# An antibody Fv against the UPF0235 protein EPO02_10025

The binder covers a mixed surface on the bacterial UPF0235 protein EPO02_10025: one side of a helix, the loop that follows it, a neighbouring loop and strand, and the end of the C-terminal helix. Hydrophobic side chains lie among acidic and basic ones here.

Target sequence: MAGKAAARPQATLSVRVQPRASRNEVAGLVGDQLKIKLTAPPVEGEANDACLKFLADLLDLAPSRLEILRGEHSRTKLIRITGLTQAEVTALLAKNV

Starting Fv: VH: QVQLVQSGAEVKKPGSSVKVSCKASGGLSNIRVLSWVRQAPGQGLEWMGWIKPSINFKNYAQKFQGRVIITADESSNTAYMELNSLKSEDTAVYYCAKLDIIPLDDDDDDNIRALSIWGQGTMVTVSS VL: DIVLTQTPLSLPVSLGDQASISCRSSQSLLDSDGDTYLHWYLQKPGQSPKLLIYKVSNRFSGVPDRFSGSGSGTDFTLKISRVEAEDLGVYFCSQTDSNLRTTFGAGTKLELK

In silico complex, binder last:
Amino acid sequence: MAGKAAARPQATLSVRVQPRASRNEVAGLVGDQLKIKLTAPPVEGEANDACLKFLADLLDLAPSRLEILRGEHSRTKLIRITGLTQAEVTALLAKNV
Amino acid sequence: QVQLVQSGAEVKKPGSSVKVSCKASGGLSNIRVLSWVRQAPGQGLEWMGWIKPSINFKNYAQKFQGRVIITADESSNTAYMELNSLKSEDTAVYYCAKLDIIPLDDDDDDNIRALSIWGQGTMVTVSS
Amino acid sequence: DIVLTQTPLSLPVSLGDQASISCRSSQSLLDSDGDTYLHWYLQKPGQSPKLLIYKVSNRFSGVPDRFSGSGSGTDFTLKISRVEAEDLGVYFCSQTDSNLRTTFGAGTKLELK
Repeated sequence: MAGKAAARPQATLSVRVQPRASRNEVAGLVGDQLKIKLTAPPVEGEANDACLKFLADLLDLAPSRLEILRGEHSRTKLIRITGLTQAEVTALLAKNV
Repeated sequence: QVQLVQSGAEVKKPGSSVKVSCKASGGLSNIRVLSWVRQAPGQGLEWMGWIKPSINFKNYAQKFQGRVIITADESSNTAYMELNSLKSEDTAVYYCAKLDIIPLDDDDDDNIRALSIWGQGTMVTVSS
Repeated sequence: DIVLTQTPLSLPVSLGDQASISCRSSQSLLDSDGDTYLHWYLQKPGQSPKLLIYKVSNRFSGVPDRFSGSGSGTDFTLKISRVEAEDLGVYFCSQTDSNLRTTFGAGTKLELK
């Protein structure tokens, strides 16, 4: 048996980013939107890279499994996540945030 | 190679708090997840919680929710576990341990999720 | 919450014997990624636990081939083909779930008859 599921599950996550924070951290979860603080400056590419890296660390996924679907230029971003089901993302956030 | 070195034994009175340190000699930045586990004398292992130091994200066992605080200071490469409102049943050896985790990838067959490196343990005795 | 039940709790042996330790989970440990994160640790007297077997059957670095793990779903077994003096101690099974939470079995003490 292969050790992995036959198809890679996918999920989405709405994220609100606060840049130039004193440290990277989860700031809260309101409904389905995850709020995070990032030390990265609000320079578009740097903030986006920091956001994806932060979420990858949170979810234990390689950064390549994450992409910004919407909001590349916005503090509010919609992220596609490959490698977790929506239920797995929801459970992780509900228990740990 | 990462080594986890913990602070020395402590004797505490009931109702007080203890803060155990765990220094990562190879750097805390190389530890994605650091877990805390305790063992009462003559008893089994009991998971207390973990921290992801790089994002200051924590997860506590329900039994310890409200009494345990796990923190990390990347500048000193040291993590801490603080246990409050101590009782005699909190007498135990407290361990930090690295949870060996690799981000999932299409071709990654080596994800382990096991406690591969353990500190030497810190005996905490709670007695009046 | 996932409960791991080890049997026996005490396993008296003679050196050279085969030993077998069981770990049963209250629910399937097959993860959505297709792996099973069931592990075995050995704690020798006065020492920290050490990883012995990870993901059911994989020996960790430096672990002799007389140790083998097997099982699936809810039932898992650790076998020692020829017990040596340095194998004495307490064996724990553990599982790590998708939220990286760990639970342990109560332990099996392998001791001389």

All structures and binding effects described here are computed, not measured. Numbering runs sequentially along each chain, without an antibody numbering scheme. Binder residues are marked VH or VL, and each step is compared with the parent sequence, the best design up to that point.

## CDR-H2 and the target helix

Step 1 combines VH I55F, VH P103I and VL D35P, and is predicted to weaken binding greatly. In the parent sequence, VH I55 rests against target F54, D57 and L58, VH P103 touches target L61, and VL D35 has no lasting contact. The variant cannot be placed reliably on the target. A phenyl ring may fit poorly where isoleucine sits, though either change involving proline could also disturb a loop.

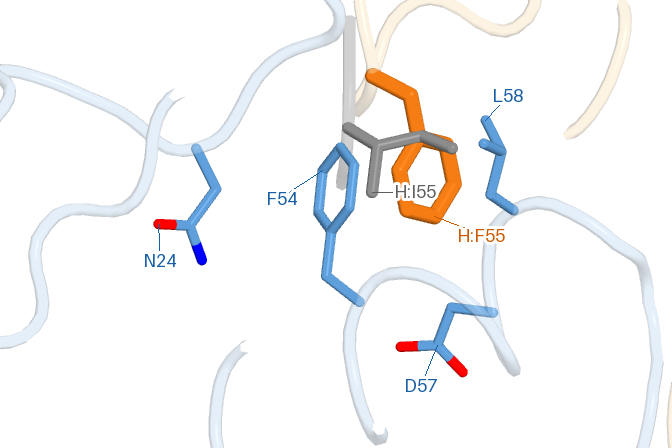
VH I55F near target F54, D57 and L58, with the old side chain gray, the new one orange and target residues blue. Here and below, any dashes link polar atoms that lie close in one sampled model; the text follows the consensus of the predictions, so the two can differ.

Step 2, VH I55T with VH F57L, gives a far poorer predicted binder. Again no dependable binding mode emerges. VH F57 normally lies against target V26, L58, N96 and V97, sharing L58 with VH I55. Shrinking both side chains, and making one polar, plausibly leaves this hydrophobic patch poorly covered.

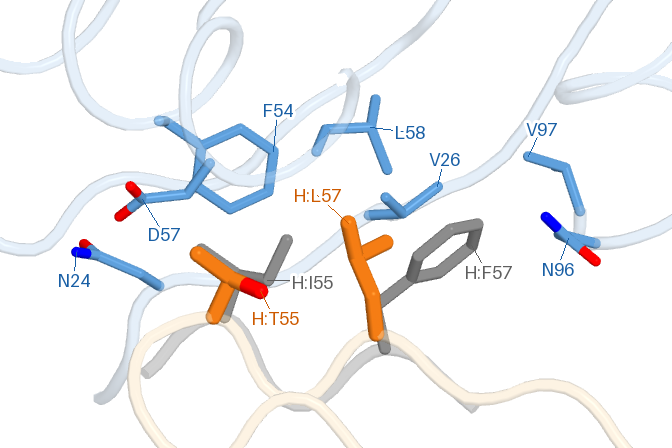
VH I55T and F57L, overlaid on the earlier design's pose, near target F54, L58 and N96.

With VH N56Y and VL D35N in step 3, predicted binding is improved. VH Y56 keeps the contact with target R23 but gives up the asparagine's hydrogen bond to target E25. An aromatic ring offers arginine a broad surface, which may compensate. VL position 35 still makes no stable contact, although VL N99 gains a hydrogen bond to target N96. Neither mutation can take sole credit, and both enter the parent sequence.

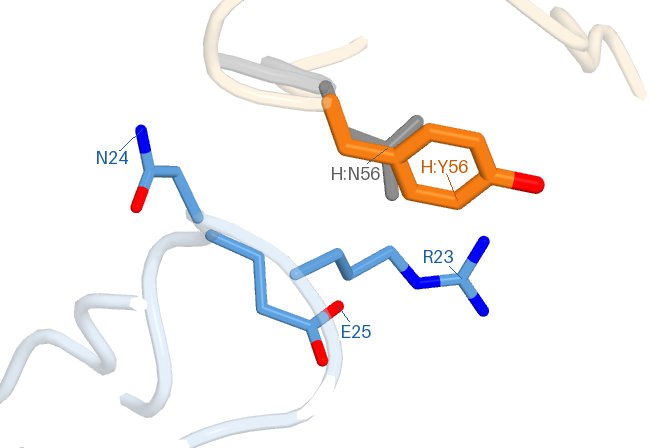
VH N56Y beside target R23, N24 and E25.

Step 4 introduces VH K52T, F57S and L104G, which together are predicted to impair binding severely. The variant has no trustworthy pose. Threonine is too short and lacks the charge to reproduce the VH K52 salt bridge with target D60, and probably misses its hydrogen bonds to the backbone of target D57 and L58. The other mutations remove side chains that met target L58 and L61, and glycine may loosen the backbone pairing of VH L104 with target D60 and A62.

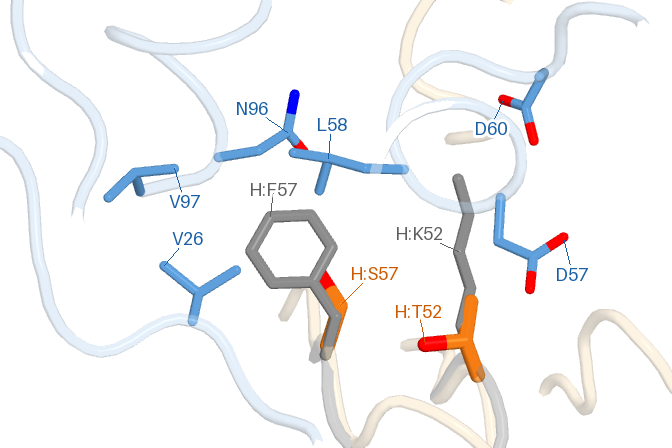
VH F57S and K52T, overlaid on the earlier design's pose, near target D57, L58, D60 and N96.

In step 5, VH R32G, I55R and D106E sharply reduce predicted binding. The modelled placement becomes uncertain. Glycine cannot keep the VH R32 salt bridge to target D57, and arginine puts a charge where VH I55 covered hydrophobic side chains. VH D106 paired with target R8, so even that conservative change could contribute.

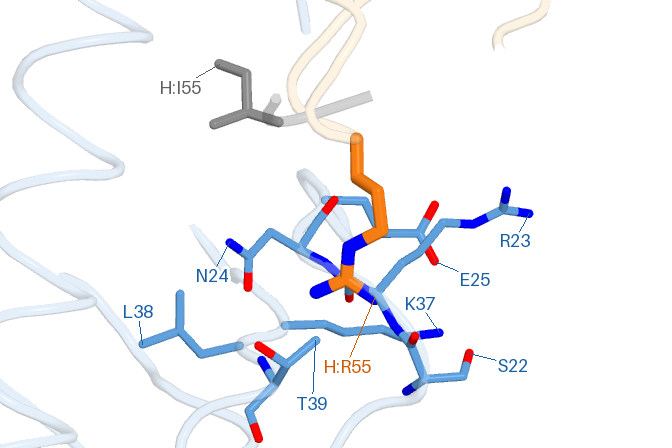
VH I55R, overlaid on the earlier design's pose, with target S22 to E25 and K37 to T39.

## CDR-H3 and the loop after the helix

Step 6, VH I102T alone, is predicted to strengthen binding. Neither residue touches the target consistently, so the contacts do not explain the gain. A more polar side chain may simply suit this part of CDR-H3. The threonine is carried forward.

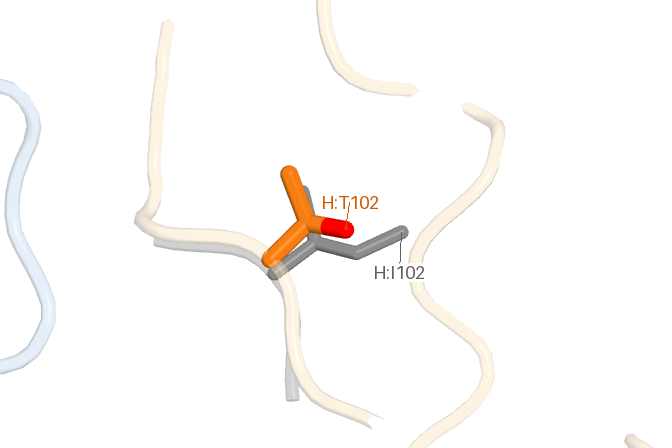
VH I102T, with no target residue close enough to be drawn.

Step 7 makes VH S54Y, I101F and P103F, and the result is a better predicted binder. VH S54 hydrogen-bonded to target D57, whereas the tyrosine lies against target N24 and K53, with a backbone hydrogen bond to N24. VH F101 stays against target D60, and VH F103 extends the old contact with target L61 to A62 and P63.

Nearby, VH L104 trades its contacts with target L61 and A62 for packing against D60, VH N59 loses its hydrogen bond to target N96, and VL N99 engages target K95. The wider aromatic coverage presumably outweighs the losses. All three mutations join the parent sequence.

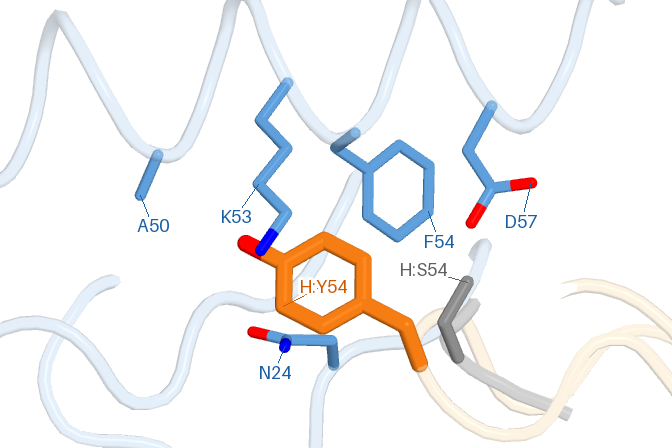
VH S54Y among target N24, A50, K53, F54 and D57.

## CDR-H2 and CDR-L3 near the target's C-terminus

Predicted binding is reduced in step 8, which brings VH Y56K, VH F57L and VL N99D. VH K56 only grazes target R23 and N24, and exchanges the ring that rested on R23 for a like charge. VH L57 keeps target N96 but loses L58, while VH Y54 trades its hydrogen bond with target N24 for contacts with A50 and F54. VL D99 turns a hydrogen bond with target K95 into a salt bridge, apparently too little to offset the rest.

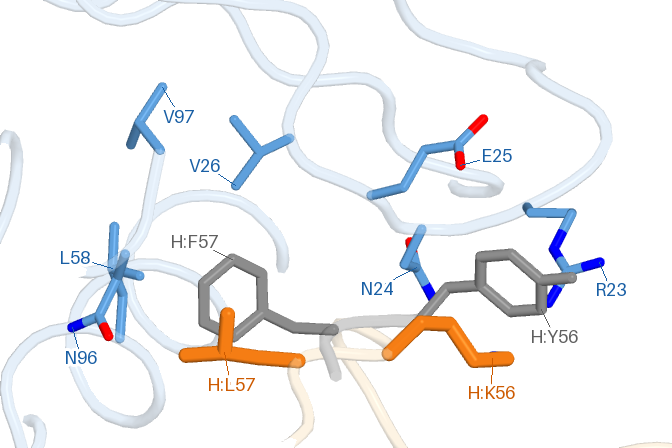
VH F57L and Y56K near target R23, N24, L58 and N96.

Step 9 pairs VH F57K with VL L100K and is predicted to improve binding. VH K57 also gives up target L58, but it both lies against target N96 and hydrogen-bonds to its backbone, so this position need not be aromatic. VL L100 scarcely reached target D60, whereas the lysine forms a salt bridge with it. VH Y54 adds contact with target F54, and VL N99 loses its packing against target K95. The new polar bonds are a likely source of the gain, and both lysines are kept.

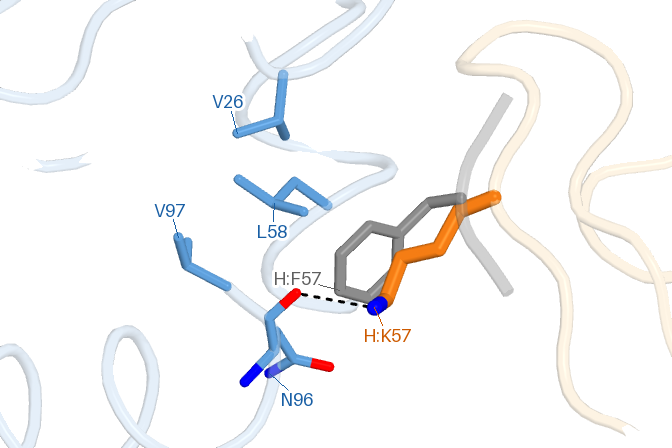
VH F57K near target V26, L58, N96 and V97.

## Around target F54, D57 and D60

Step 10 applies VH Y54S, F101E and L104Y, and predicted binding is much reduced. VH S54 keeps the backbone hydrogen bond to target N24 and regains the bond to D57, but loses the ring's contacts with N24, K53 and F54. VH E101 places a negative charge beside target D60, which should repel it. VH L104 had no persistent contact by this point, and tyrosine merely brushes target A62.

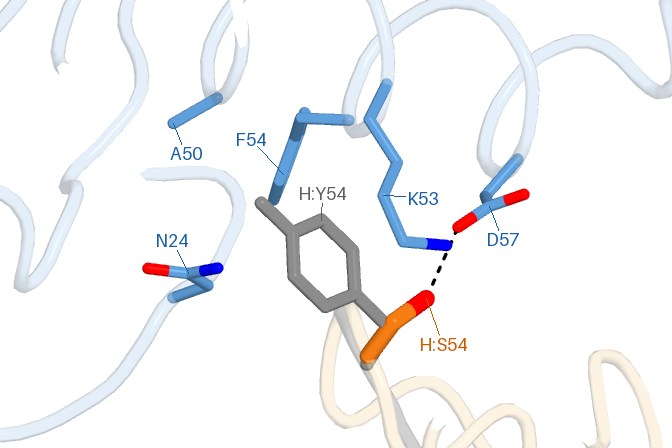
VH Y54S near target N24, K53, F54 and D57.

VH S29E and I55F, in step 11, make a much poorer predicted binder. No reliable pose is found. VH S29 had no regular contact to lose, so suspicion falls on the phenylalanine, as in step 1. It may crowd target F54 and L58, although an effect of the added negative charge cannot be excluded.

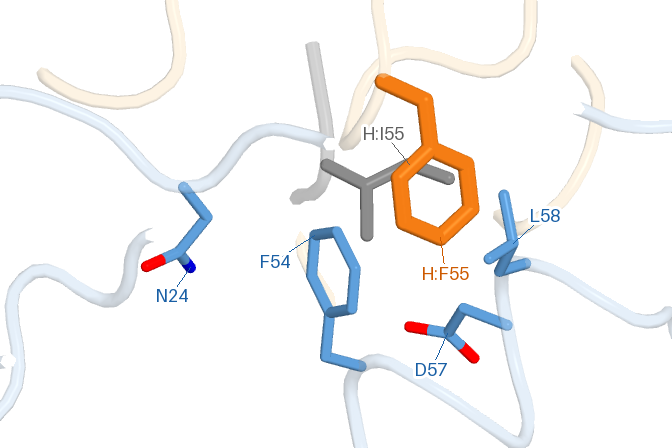
VH I55F beside target N24, F54, D57 and L58.

Step 12, with VH R32V and Y54N, is predicted to weaken binding markedly. The Fv has no well-defined position on the target. Valine probably cannot reach target D57 as VH R32 does, and asparagine offers little of the surface that VH Y54 presents to target N24, K53 and F54.

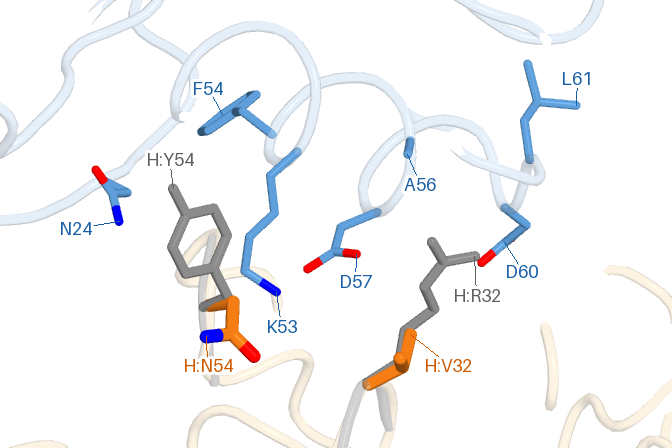
VH Y54N and R32V, overlaid on the earlier design's pose, near target N24, K53, F54 and D57.

For step 13 the mutations are VH R32Q and I55R, and predicted binding falls steeply. VH R55 still meets target F54, D57 and L58 and adds a salt bridge to D57, while VH Q32 leaves D57 for the backbone of target A56. However, the pose shifts. VH Y54 loses its hydrogen bond to target N24, VH K57 loses its bond to target N96, and VH F103 leaves target L61. Fresh contacts from VH S29, Y54 and T102 do not seem to repay that displacement.

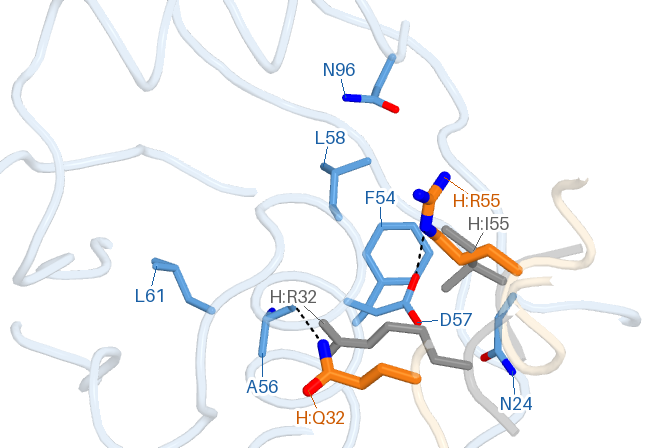
VH I55R and R32Q near target F54, A56, D57 and L58.

Step 14 makes VH Y54H and D109E, and is predicted to impair binding substantially. VH H54 retains the backbone hydrogen bond to target N24 but not the packing against N24, K53 and F54. VH position 109 stays out of regular contact with either residue. The smaller, more polar ring is therefore the likelier cause, consistent with steps 10 and 12.

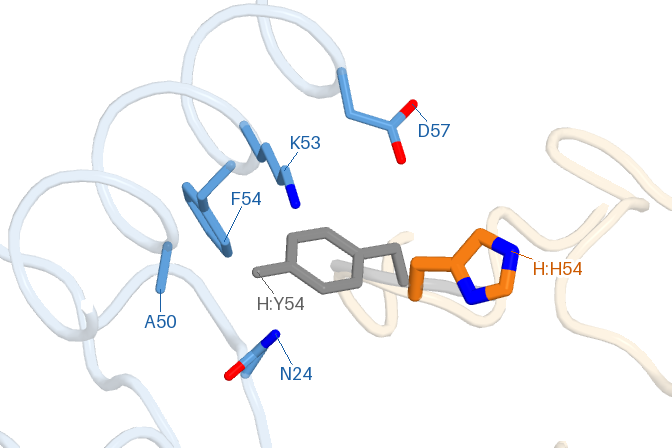
VH Y54H near target N24, K53, F54 and D57.

Step 15 combines VH T102V with VL K100W and yields a poorer predicted binder. VL W100 contacts and hydrogen-bonds to target D60, but the salt bridge is gone, and VH F101 loses its own contact with D60. VH V102, previously out of contact as threonine, only skims that residue. VH S29 gains a backbone hydrogen bond to target K53. The lost charge pair may explain the decline, though valine also removes the polarity gained in step 6.

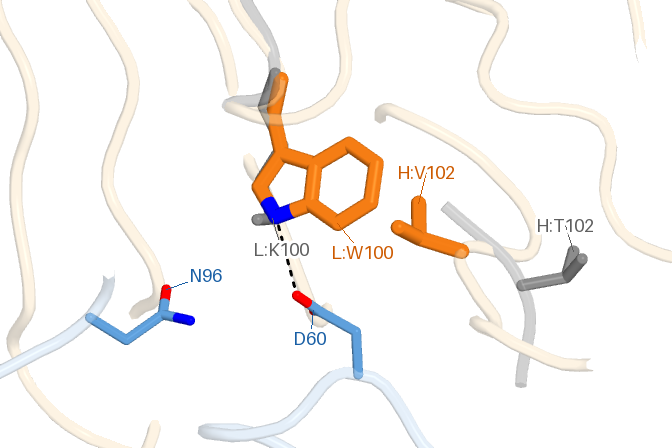
VL K100W and VH T102V with target D60 and N96.

## What the target favors

The best design comes from step 9. It carries VH S54Y, N56Y, F57K, I101F, I102T and P103F, plus VL D35N and L100K. It is a far better predicted binder than the starting Fv, and its interface is modelled with confidence.

Final Fv: VH: QVQLVQSGAEVKKPGSSVKVSCKASGGLSNIRVLSWVRQAPGQGLEWMGWIKPYIYKKNYAQKFQGRVIITADESSNTAYMELNSLKSEDTAVYYCAKLDFTFLDDDDDDNIRALSIWGQGTMVTVSS VL: DIVLTQTPLSLPVSLGDQASISCRSSQSLLDSDGNTYLHWYLQKPGQSPKLLIYKVSNRFSGVPDRFSGSGSGTDFTLKISRVEAEDLGVYFCSQTDSNKRTTFGAGTKLELK

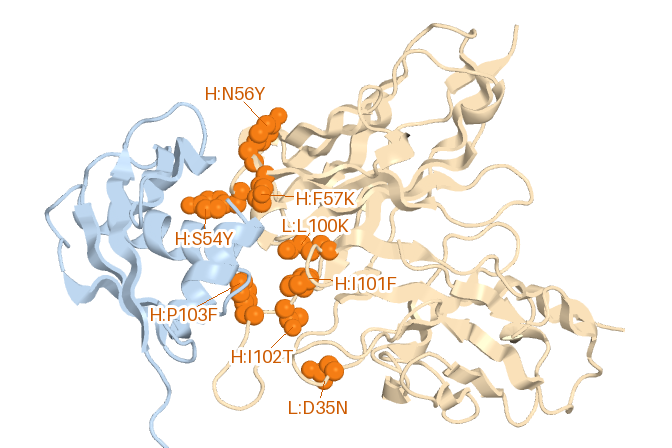
The final complex, with the target pale blue, the binder pale orange and side chains that differ from the start as orange spheres.

The predictions favor isoleucine at VH 55 against target F54, D57 and L58, flanked by tyrosines at VH 54, over target N24, K53 and F54, and at VH 56, on target R23. They also favor phenylalanines at VH 101, beside target D60, and VH 103, over target L61 to P63. Positive side chains suit the acidic positions, with VH R32 against target D57 and both VH K52 and VL K100 paired with D60. Lysine at VH 57 reaches the backbone of target N96, and threonine is preferred at VH 102 despite making no steady contact.

The same predictions argue against replacing VH I55 or R32, shrinking VH Y54, or placing like charges beside target D60 or R23. They also discourage adding a salt bridge at the expense of surrounding contacts. Because nearly all mutations came in combinations, these preferences are inferences, best supported at VH 54 and 55, where several variants agree.